Q: What is the target?

A: It is a DUF302 domain-containing protein, and the design against it is an 82-residue minibinder.

Q: Here is the target sequence: MSAPGLITFPSPRSVPETVAQLESALTARGLKIFALINHSDEAEQAGLAMLPTQVILFGSPRAGTPLMLATPSLAIDLPLKALVAEDATGQTWVTLNDPAYLQARHGFPPELLANLAGATTLIQKTLAP

And here is the starting binder, our first template: SLFNLDNLSRKEVEEFFVLFFENREDPEIRVEFVEFSKKVVEQYKDEPDKEFIDLIEDLIMAFSLSDEELLDRAIELMKKLN

Folding the sequences together gives this model.
């Protein structure tokens, strides 16, 4: 699952286990879980089949507020999102917006990229085997 | 490589994170931090010492959140690992 502006990491765990692991790692470091969207559950409730697919909305007002004050349009893409989904082979993937893509899209000052670095590296490492 | 950011020792990694954090309000330092953090994560991607890896992540997060308490705790724990 690759499109411009996305970063994807493999997970050795199921979608629900990966979501639980990420929520634990994120909250342990002071990030807030704003919402969890379970697309496959919504599909099932509508009578449609979908492989496990969830989106974690997460972030920190401490990190995100300076970004949105500098460049208000960025608020459409915050809080950050982690897409946790199983592919047709049974492999779980975690996909994020690349902070560089967000910077190119909204034009916020490049020094504010550092506010997004902690979340990306934490997710990458949490998923390592 | 003698002065490159590649192949940093664990002590050098700690020292650079402290230096970056002390200067975290400088826009140039903030830009350089992003590339530095990526290089450190890549250099230690296969590191078997999971506690050290966790501390690297804490140091990166401390910078991102400007969290001095998280930084101080991570440094204290890293000294215990030697």
């Amino acid at each position: 699952m690759s499109a411009p502006g996305l970063i994807t990491f493999p997970s050795p765990r199921s979608v629900p286990e990966t979501v639980a692991q990420l929520e634990s790692a994120l909250t342990a470091r002071g990030l807030k879980i704003f919402a969890l969207i379970n697309h496959s559950d919504e599909a099932e409730q509508a009578g449609l089949a979908m492989l496990p697919t969830q989106v974690i909305l997460f972030g920190s007002p401490r990190a995100g507020t300076p970004l949105m004050l500098a460049t208000p349009s960025l608020a459409i893409d915050l809080p950050l999102k982690a897409l946790v989904a199983e592919d047709a082979t049974g492999q779980t993937w975690v996909t994020l917006n690349d902070p560089a893509y967000l910077q190119a899209r909204h034009g916020f000052p490049p020094e504010l990229l550092a506010n997004l670095a902690g979340a990306t590296t934490l997710i990458q490492k949490t998923l390592a085997p | 490589s003698l002065f490159n950011l590649d192949n940093l020792s664990r002590k050098e990694v700690e020292e650079f994170f402290v230096l970056f954090f002390e200067n975290r309000e400088d826009p140039e330092i903030r830009v350089e931090f992003v590339e530095f953090s990526k290089k450190v994560v890549e250099q230690y991607k296969d590191e078997p010492d999971k506690e050290f890896i966790d501390l690297i992540e804490d140091l990166i997060m401390a910078f991102s959140l400007s969290d001095e308490e998280l930084l101080d705790r991570a440094i204290e724990l890293m000294k215990k690992l030697n």

Where do they meet?

A: Binder helices 2 and 3 lie against a mostly helical site, formed by the target's stretch from Pro110 to Lys125 along with its Arg29, Leu31 and Arg62. Every structure and binding outcome here is computed rather than measured. Each variant is compared with the template, meaning the best design so far.

Q: Does S64L bind better or worse than the template?

A: Far worse, by prediction. Binder Ser64, on helix 3, hydrogen-bonds to the backbone of target Ala114 and Gly118. Leucine's side chain cannot make those bonds, which may be why the variant has no reliable placement on the target.

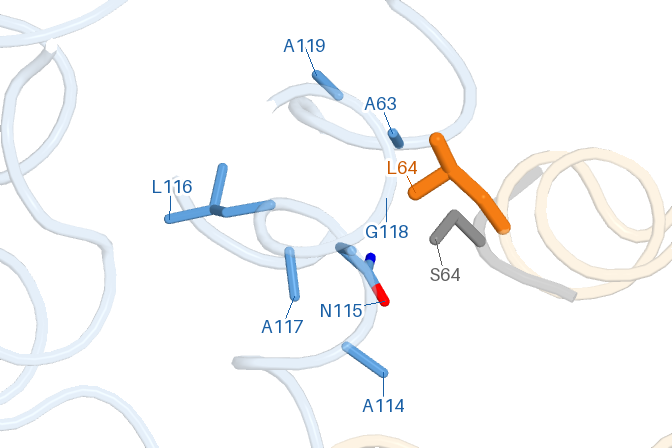
S64L is shown near target Ala114, Asn115 and Gly118, with the old side chain gray, the new one orange and target residues blue. Dashes in these pictures mark polar contacts in a single prediction; the text goes by what most predictions agree on, which may be fewer bonds.

Q: What affinity change is expected for I60Q/S66V/D67E?

A: A large decrease. Binder Ile60, on helix 3, rests against target Thr121. In the following loop, Ser66 grazes target Arg62 and Asp67 forms a salt bridge with it. Making position 60 polar could spoil its packing, but the variant's pose is uncertain and no edit can be singled out.

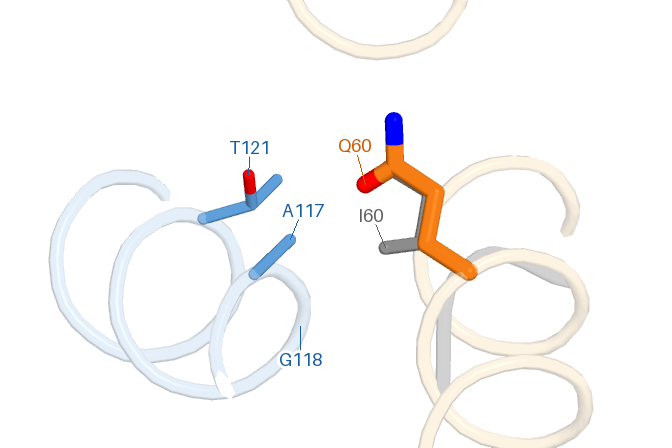
I60Q is shown with target Ala117, Gly118 and Thr121.

Q: I'm thinking about V41L/E57W/I60K. Is it worth it?

A: Probably not; binding is predicted to fall sharply. Binder Val41 on helix 2 and Glu57 and Ile60 on helix 3 all meet target Thr121, Glu57 with a hydrogen bond. A bulky ring and a new positive charge may be too much around that threonine, though there is no dependable complex to confirm it.

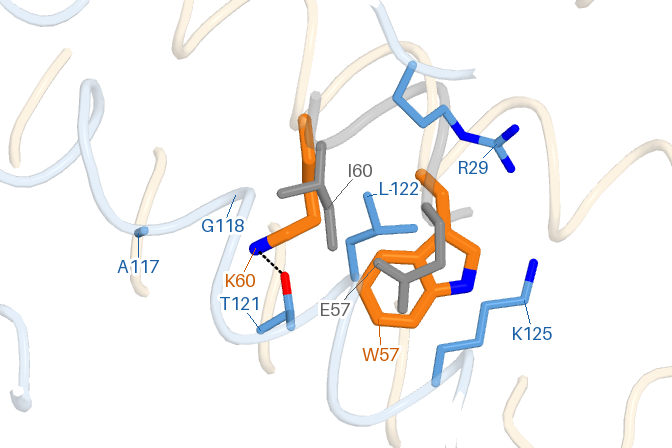
E57W and I60K are shown with target Arg29, Thr121, Leu122 and Lys125.

Q: Is S64Q better or worse than the template?

A: Neither; predicted binding is about the same. Binder Gln64 hydrogen-bonds to the backbone of target Asn115 and Gly118, where serine used Ala114 and Gly118, and it also reaches target Leu116. Binder Leu65 picks up target Gly30.

Three losses may offset this: binder Lys50's hydrogen bond to the target Pro129 backbone, binder Met61's contact with target Leu122, and binder Asp67's salt bridge. The starting design remains the template.

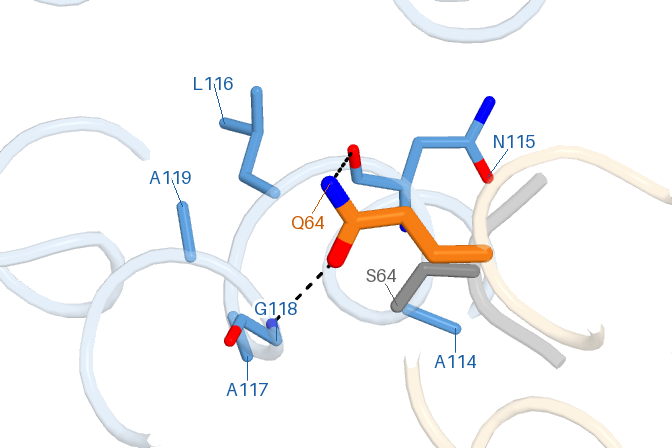
S64Q is shown with target Ala114, Asn115, Leu116 and Gly118.

Q: How is affinity expected to change with R30I/M61E/L65G?

A: It drops steeply, with no clear binding arrangement. Binder Arg30, on helix 2, hydrogen-bonds to target Asn115 and the Glu111 backbone. On helix 3, Met61 nestles among target Arg29, Leu31, Gly118 and Leu122, while Leu65 touches that same Leu31. The edits remove hydrogen-bond donors, put a charge beside leucines and introduce a helix-weakening glycine, any of which could hurt.

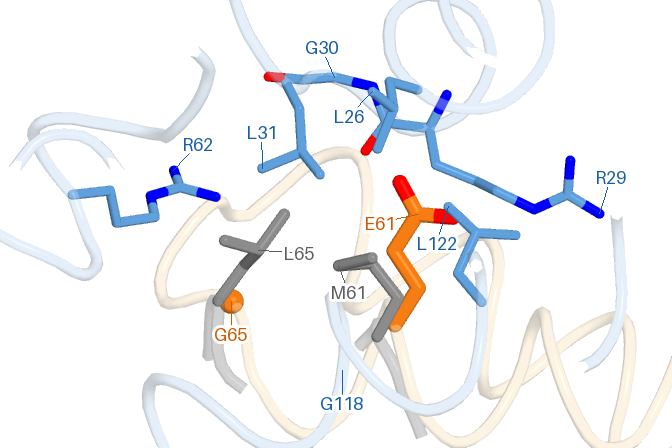
M61E and L65G are overlaid on the template's pose near target Arg29, Leu31 and Leu122.

Q: Would R30Y/V34L/E57Q be worthwhile?

A: Probably not; a large loss of binding is predicted. Binder Val34, on helix 2, fits against target Leu113 and Ala114, and leucine might crowd them. The hydrogen-bonding Arg30 and Glu57 change too, and without a trustworthy pose the cause stays open.

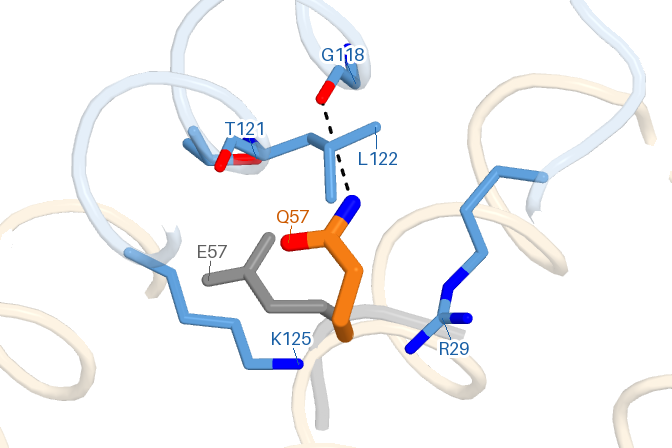
E57Q is shown with target Thr121, Leu122 and Lys125.

Q: I'm deciding whether to order V41F. Does it bind better or worse?

A: Far better, according to the prediction. Binder Val41 touches only target Thr121, whereas Phe41 also reaches Gln124 and Lys125. The broad ring probably covers the carbon-rich parts of these polar side chains. Binder Asp67 loses its salt bridge with target Arg62, so that pairing appears dispensable. This variant becomes the template.

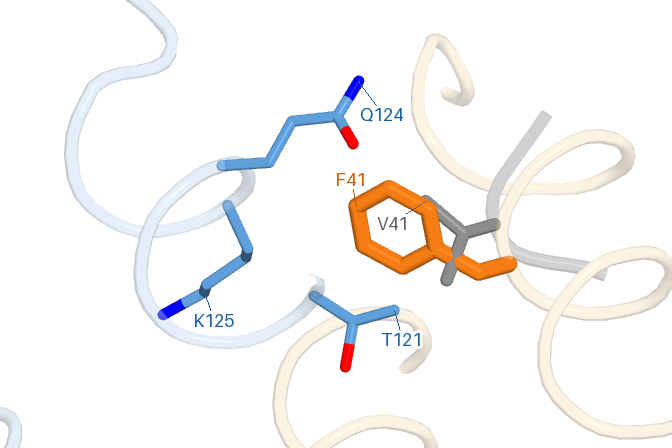
V41F is shown with target Thr121, Gln124 and Lys125.

Q: What is the expected affinity change for R30Y/F41Y/D54E?

A: A large decrease. The variant replaces binder Arg30, adds a hydroxyl to the ring at 41, and lengthens Asp54, which forms a salt bridge from helix 3 to target Lys125. Each could disturb a contact, but no convincing pose shows which does.

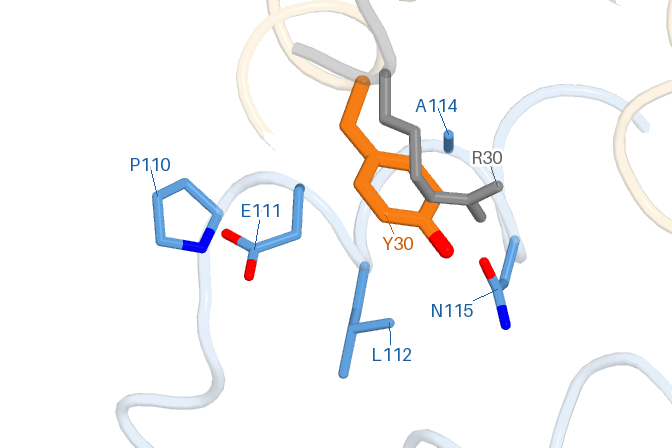
R30Y is overlaid on the template's pose near target Glu111, Ala114 and Asn115.

Q: Is E42D worth making?

A: Not for binding; no real change is expected. Binder Glu42, on helix 2, only brushes target Gln124, and the shorter aspartate makes no lasting contact, so there seems little to lose. Binder Phe33 gains a contact with target Ala117, without evident benefit. Glu42 stays.

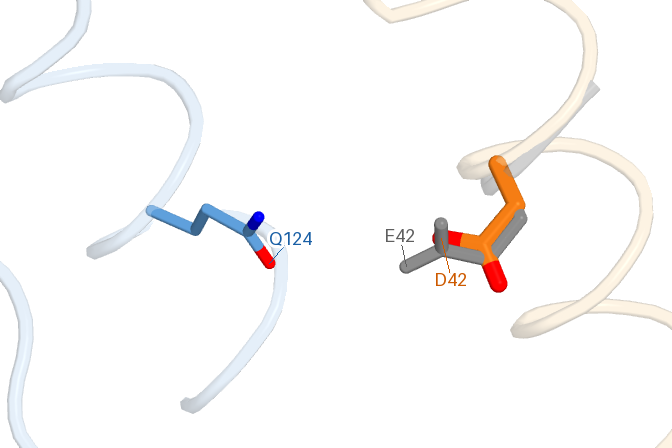
E42D is shown with target Gln124.

Q: Does S64Q bind better or worse when the template has Phe41?

A: Better; predicted binding improves. Binder Gln64 again trades the backbone bond to target Ala114 for one to Asn115, keeps the one to Gly118 and touches Leu116. Binder Val34 gains target Ala117 and binder Leu65 gains target Gly30, while binder Ile60 and Met61 lose target Ala117 and Gly118, respectively.

The losses that accompanied this edit earlier do not recur, and the Asp67 bridge is already gone, which may explain the different outcome. Gln64 joins the template.

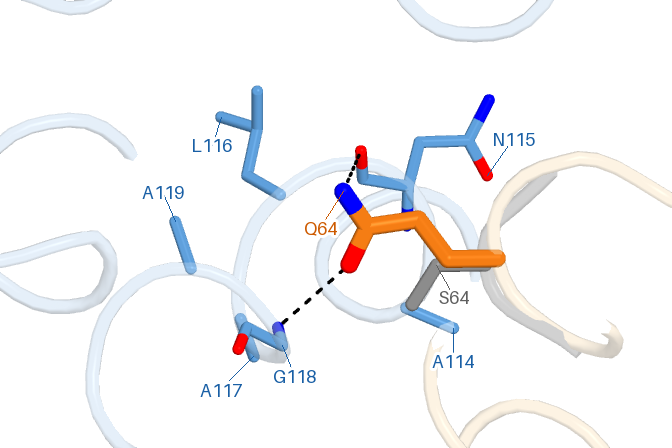
S64Q is shown beside target Asn115, Leu116, Ala117 and Gly118.

Q: What should I expect for affinity with R30Y/V31R/E57V?

A: A large predicted decrease, with no settled pose. Binder Val31, on helix 2, sits against target Pro110 and Glu111, where a long arginine may fit poorly. The hydrogen bonds of binder Arg30 and Glu57 are also at stake, so valine at 57 cannot be judged separately.

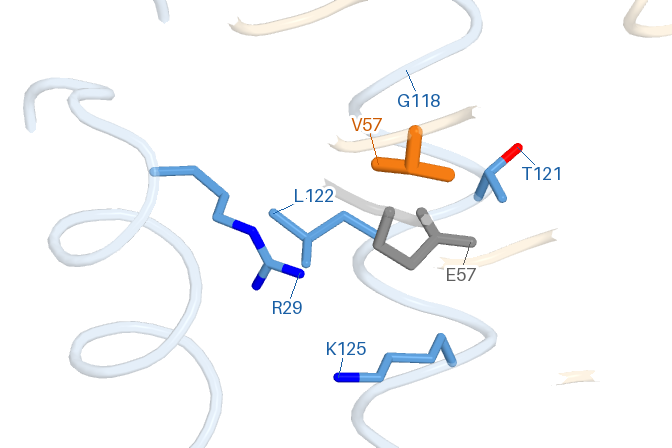
E57V is shown with target Arg29, Thr121, Leu122 and Lys125.

Q: I'm considering F41I. Is it worth it?

A: Probably not; binding is predicted to fall a long way. Isoleucine is hydrophobic but branched like valine, and presumably cannot span target Thr121, Gln124 and Lys125 as the ring does. The contacts don't explain why its pose becomes uncertain when the starting valine supported one.

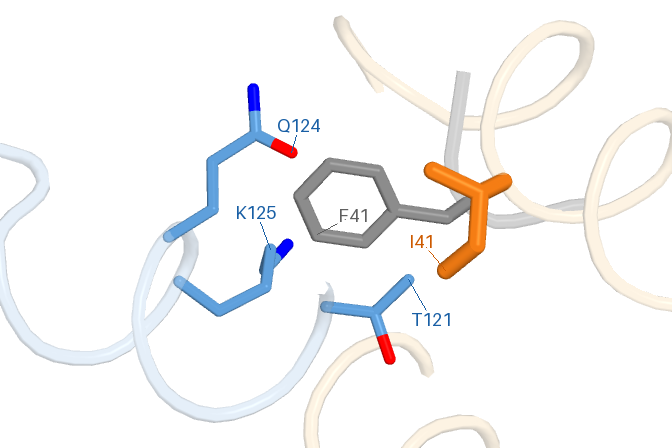
F41I is shown with target Thr121, Gln124 and Lys125.

Q: Would R30V bind better or worse than the template?

A: Far worse in the prediction, which finds no reliable complex. This time binder Arg30 is changed alone. Valine is short and nonpolar, so the likely cost is arginine's hydrogen bonds to target Asn115 and the Glu111 backbone, along with its packing against Glu111 and Ala114.

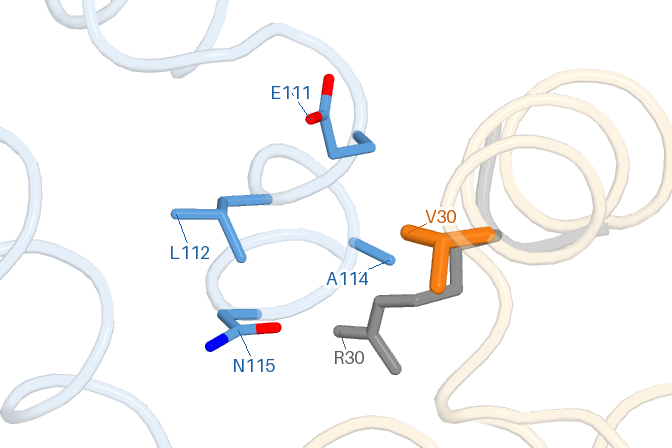
R30V is shown with target Glu111, Ala114 and Asn115.

Q: What affinity change is predicted for S37E?

A: None to speak of. Binder Ser37, on helix 2, has no consistent target contact. Glu37 reaches target Ala117, and binder Ile60 gains target Gly118. The carboxylate finds no hydrogen-bond partner on the target, perhaps explaining why the extra reach adds little. The template keeps serine.

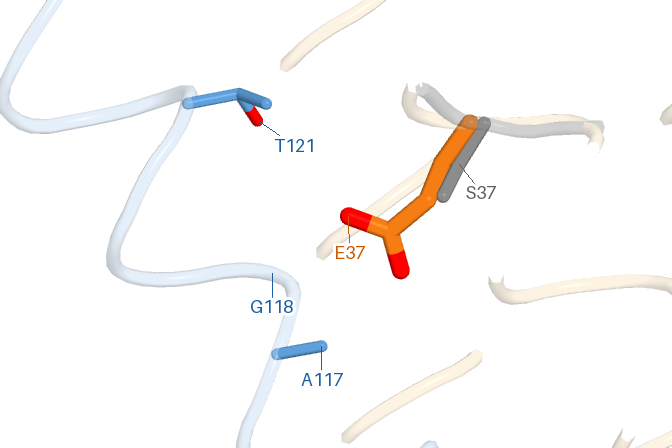
S37E is shown with target Ala117, Gly118 and Thr121.

Q: Is F41V/L65S/D72E worth trying?

A: Probably not; much weaker binding is predicted. The binder gives up the Phe41 ring and also Leu65, which lies against target Gly30 and Leu31. Its Asp72, on helix 4, has no stable target contact. Lost packing is a plausible cause, given the earlier results at 41, but the variant cannot be placed with confidence.

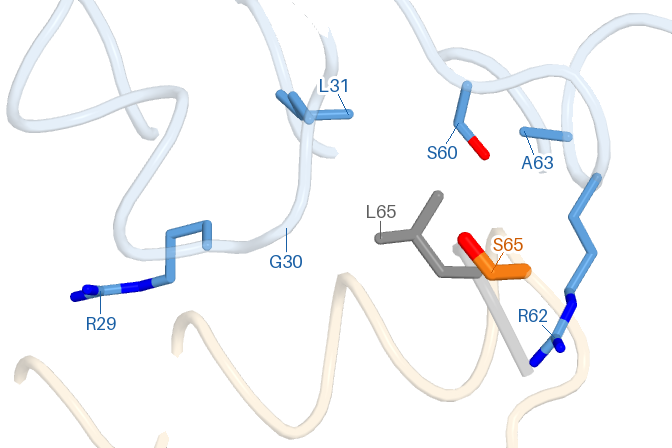
L65S is shown with target Gly30, Leu31 and Arg62.

Q: How does the E57R variant compare with the template?

A: It binds far worse, as modelled, and the pose is unresolved. Binder Glu57 hydrogen-bonds to target Thr121 and the Leu122 backbone and lies against Lys125. Arginine may be too long for that space, and its charge may be repelled by target Lys125 and nearby Arg29.

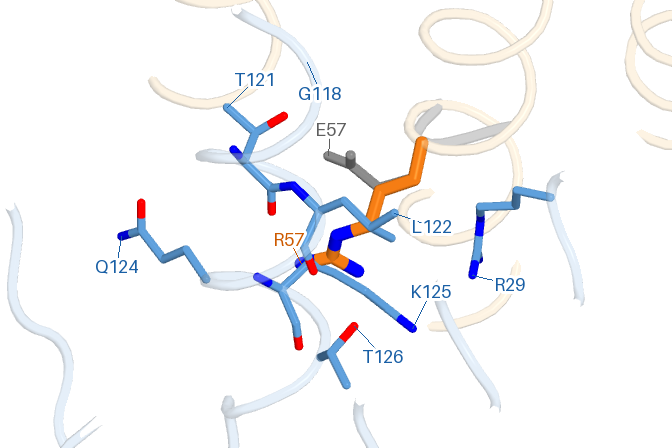
E57R is overlaid on the template's pose near target Arg29, Thr121, Leu122 and Lys125.

Q: What is the expected affinity change for S37E/E47D/E57I?

A: An increase. Binder Ile57 gives up glutamate's hydrogen bonds but keeps its packing against target Thr121, Leu122 and Lys125, and adds Arg29. Binder Glu37 now hydrogen-bonds to target Thr121 and the Gly118 backbone. Binder position 47, in a loop, has no persistent target contact before or after.

Elsewhere, binder Glu42 gains a hydrogen bond to target Gln124, binder Ile60 and Met61 meet target Gly118, and binder Leu65 loses target Leu31. Since S37E alone changes little, Glu37 may be taking over Thr121 once Glu57 is gone, though neither of the other edits is tested alone. All three are kept.

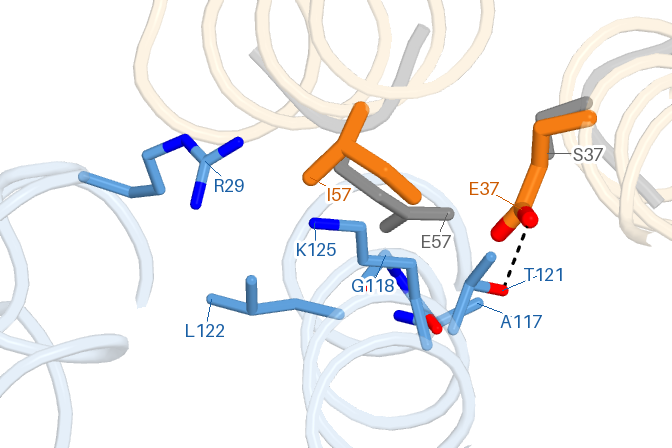
E57I and S37E are shown with target Arg29, Gly118, Thr121, Leu122 and Lys125.

Q: Which design is best overall?

A: The one carrying S37E/V41F/E47D/E57I/S64Q. It is predicted to bind far better than the start, with a confidently modelled interface. Its sequence is: SLFNLDNLSRKEVEEFFVLFFENREDPEIRVEFVEFEKKVFEQYKDDPDKEFIDLIIDLIMAFQLSDEELLDRAIELMKKLN

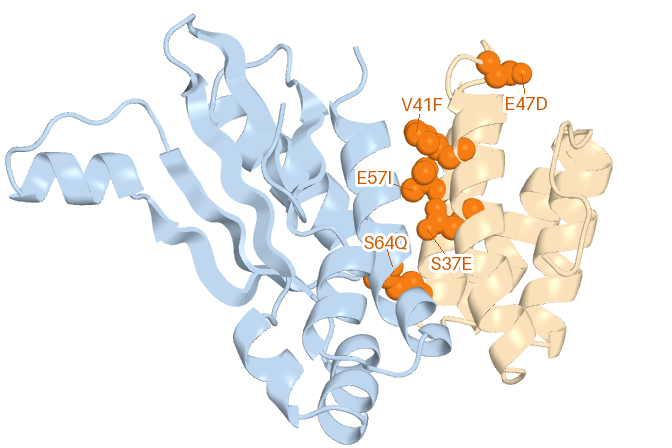
The whole final complex is shown with the target pale blue, the binder pale orange and side chains that differ from the start as orange spheres.

Q: So what does this target want from a binder?

A: The predictions favor hydrogen bonds to its backbone, flanked by hydrophobic packing. On binder helix 2, that means arginine at 30 for target Glu111 and Asn115, and phenylalanine at 41 across target Thr121, Gln124 and Lys125. On helix 3, position 64 wants a hydrogen-bonding side chain, preferably glutamine once Phe41 is present. Glu37 and Ile57 are favored together around target Thr121. Binder Val31, Val34, Ile60, Met61 and Leu65 supply packing, while Asp54 and Asp58 pair with target Lys125 and Arg29, though none of these is tested individually.

The predictions argue most clearly against valine at 30, valine or isoleucine at 41, arginine at 57 and leucine at 64. They also favor revisiting a neutral edit after other parts of the interface have changed.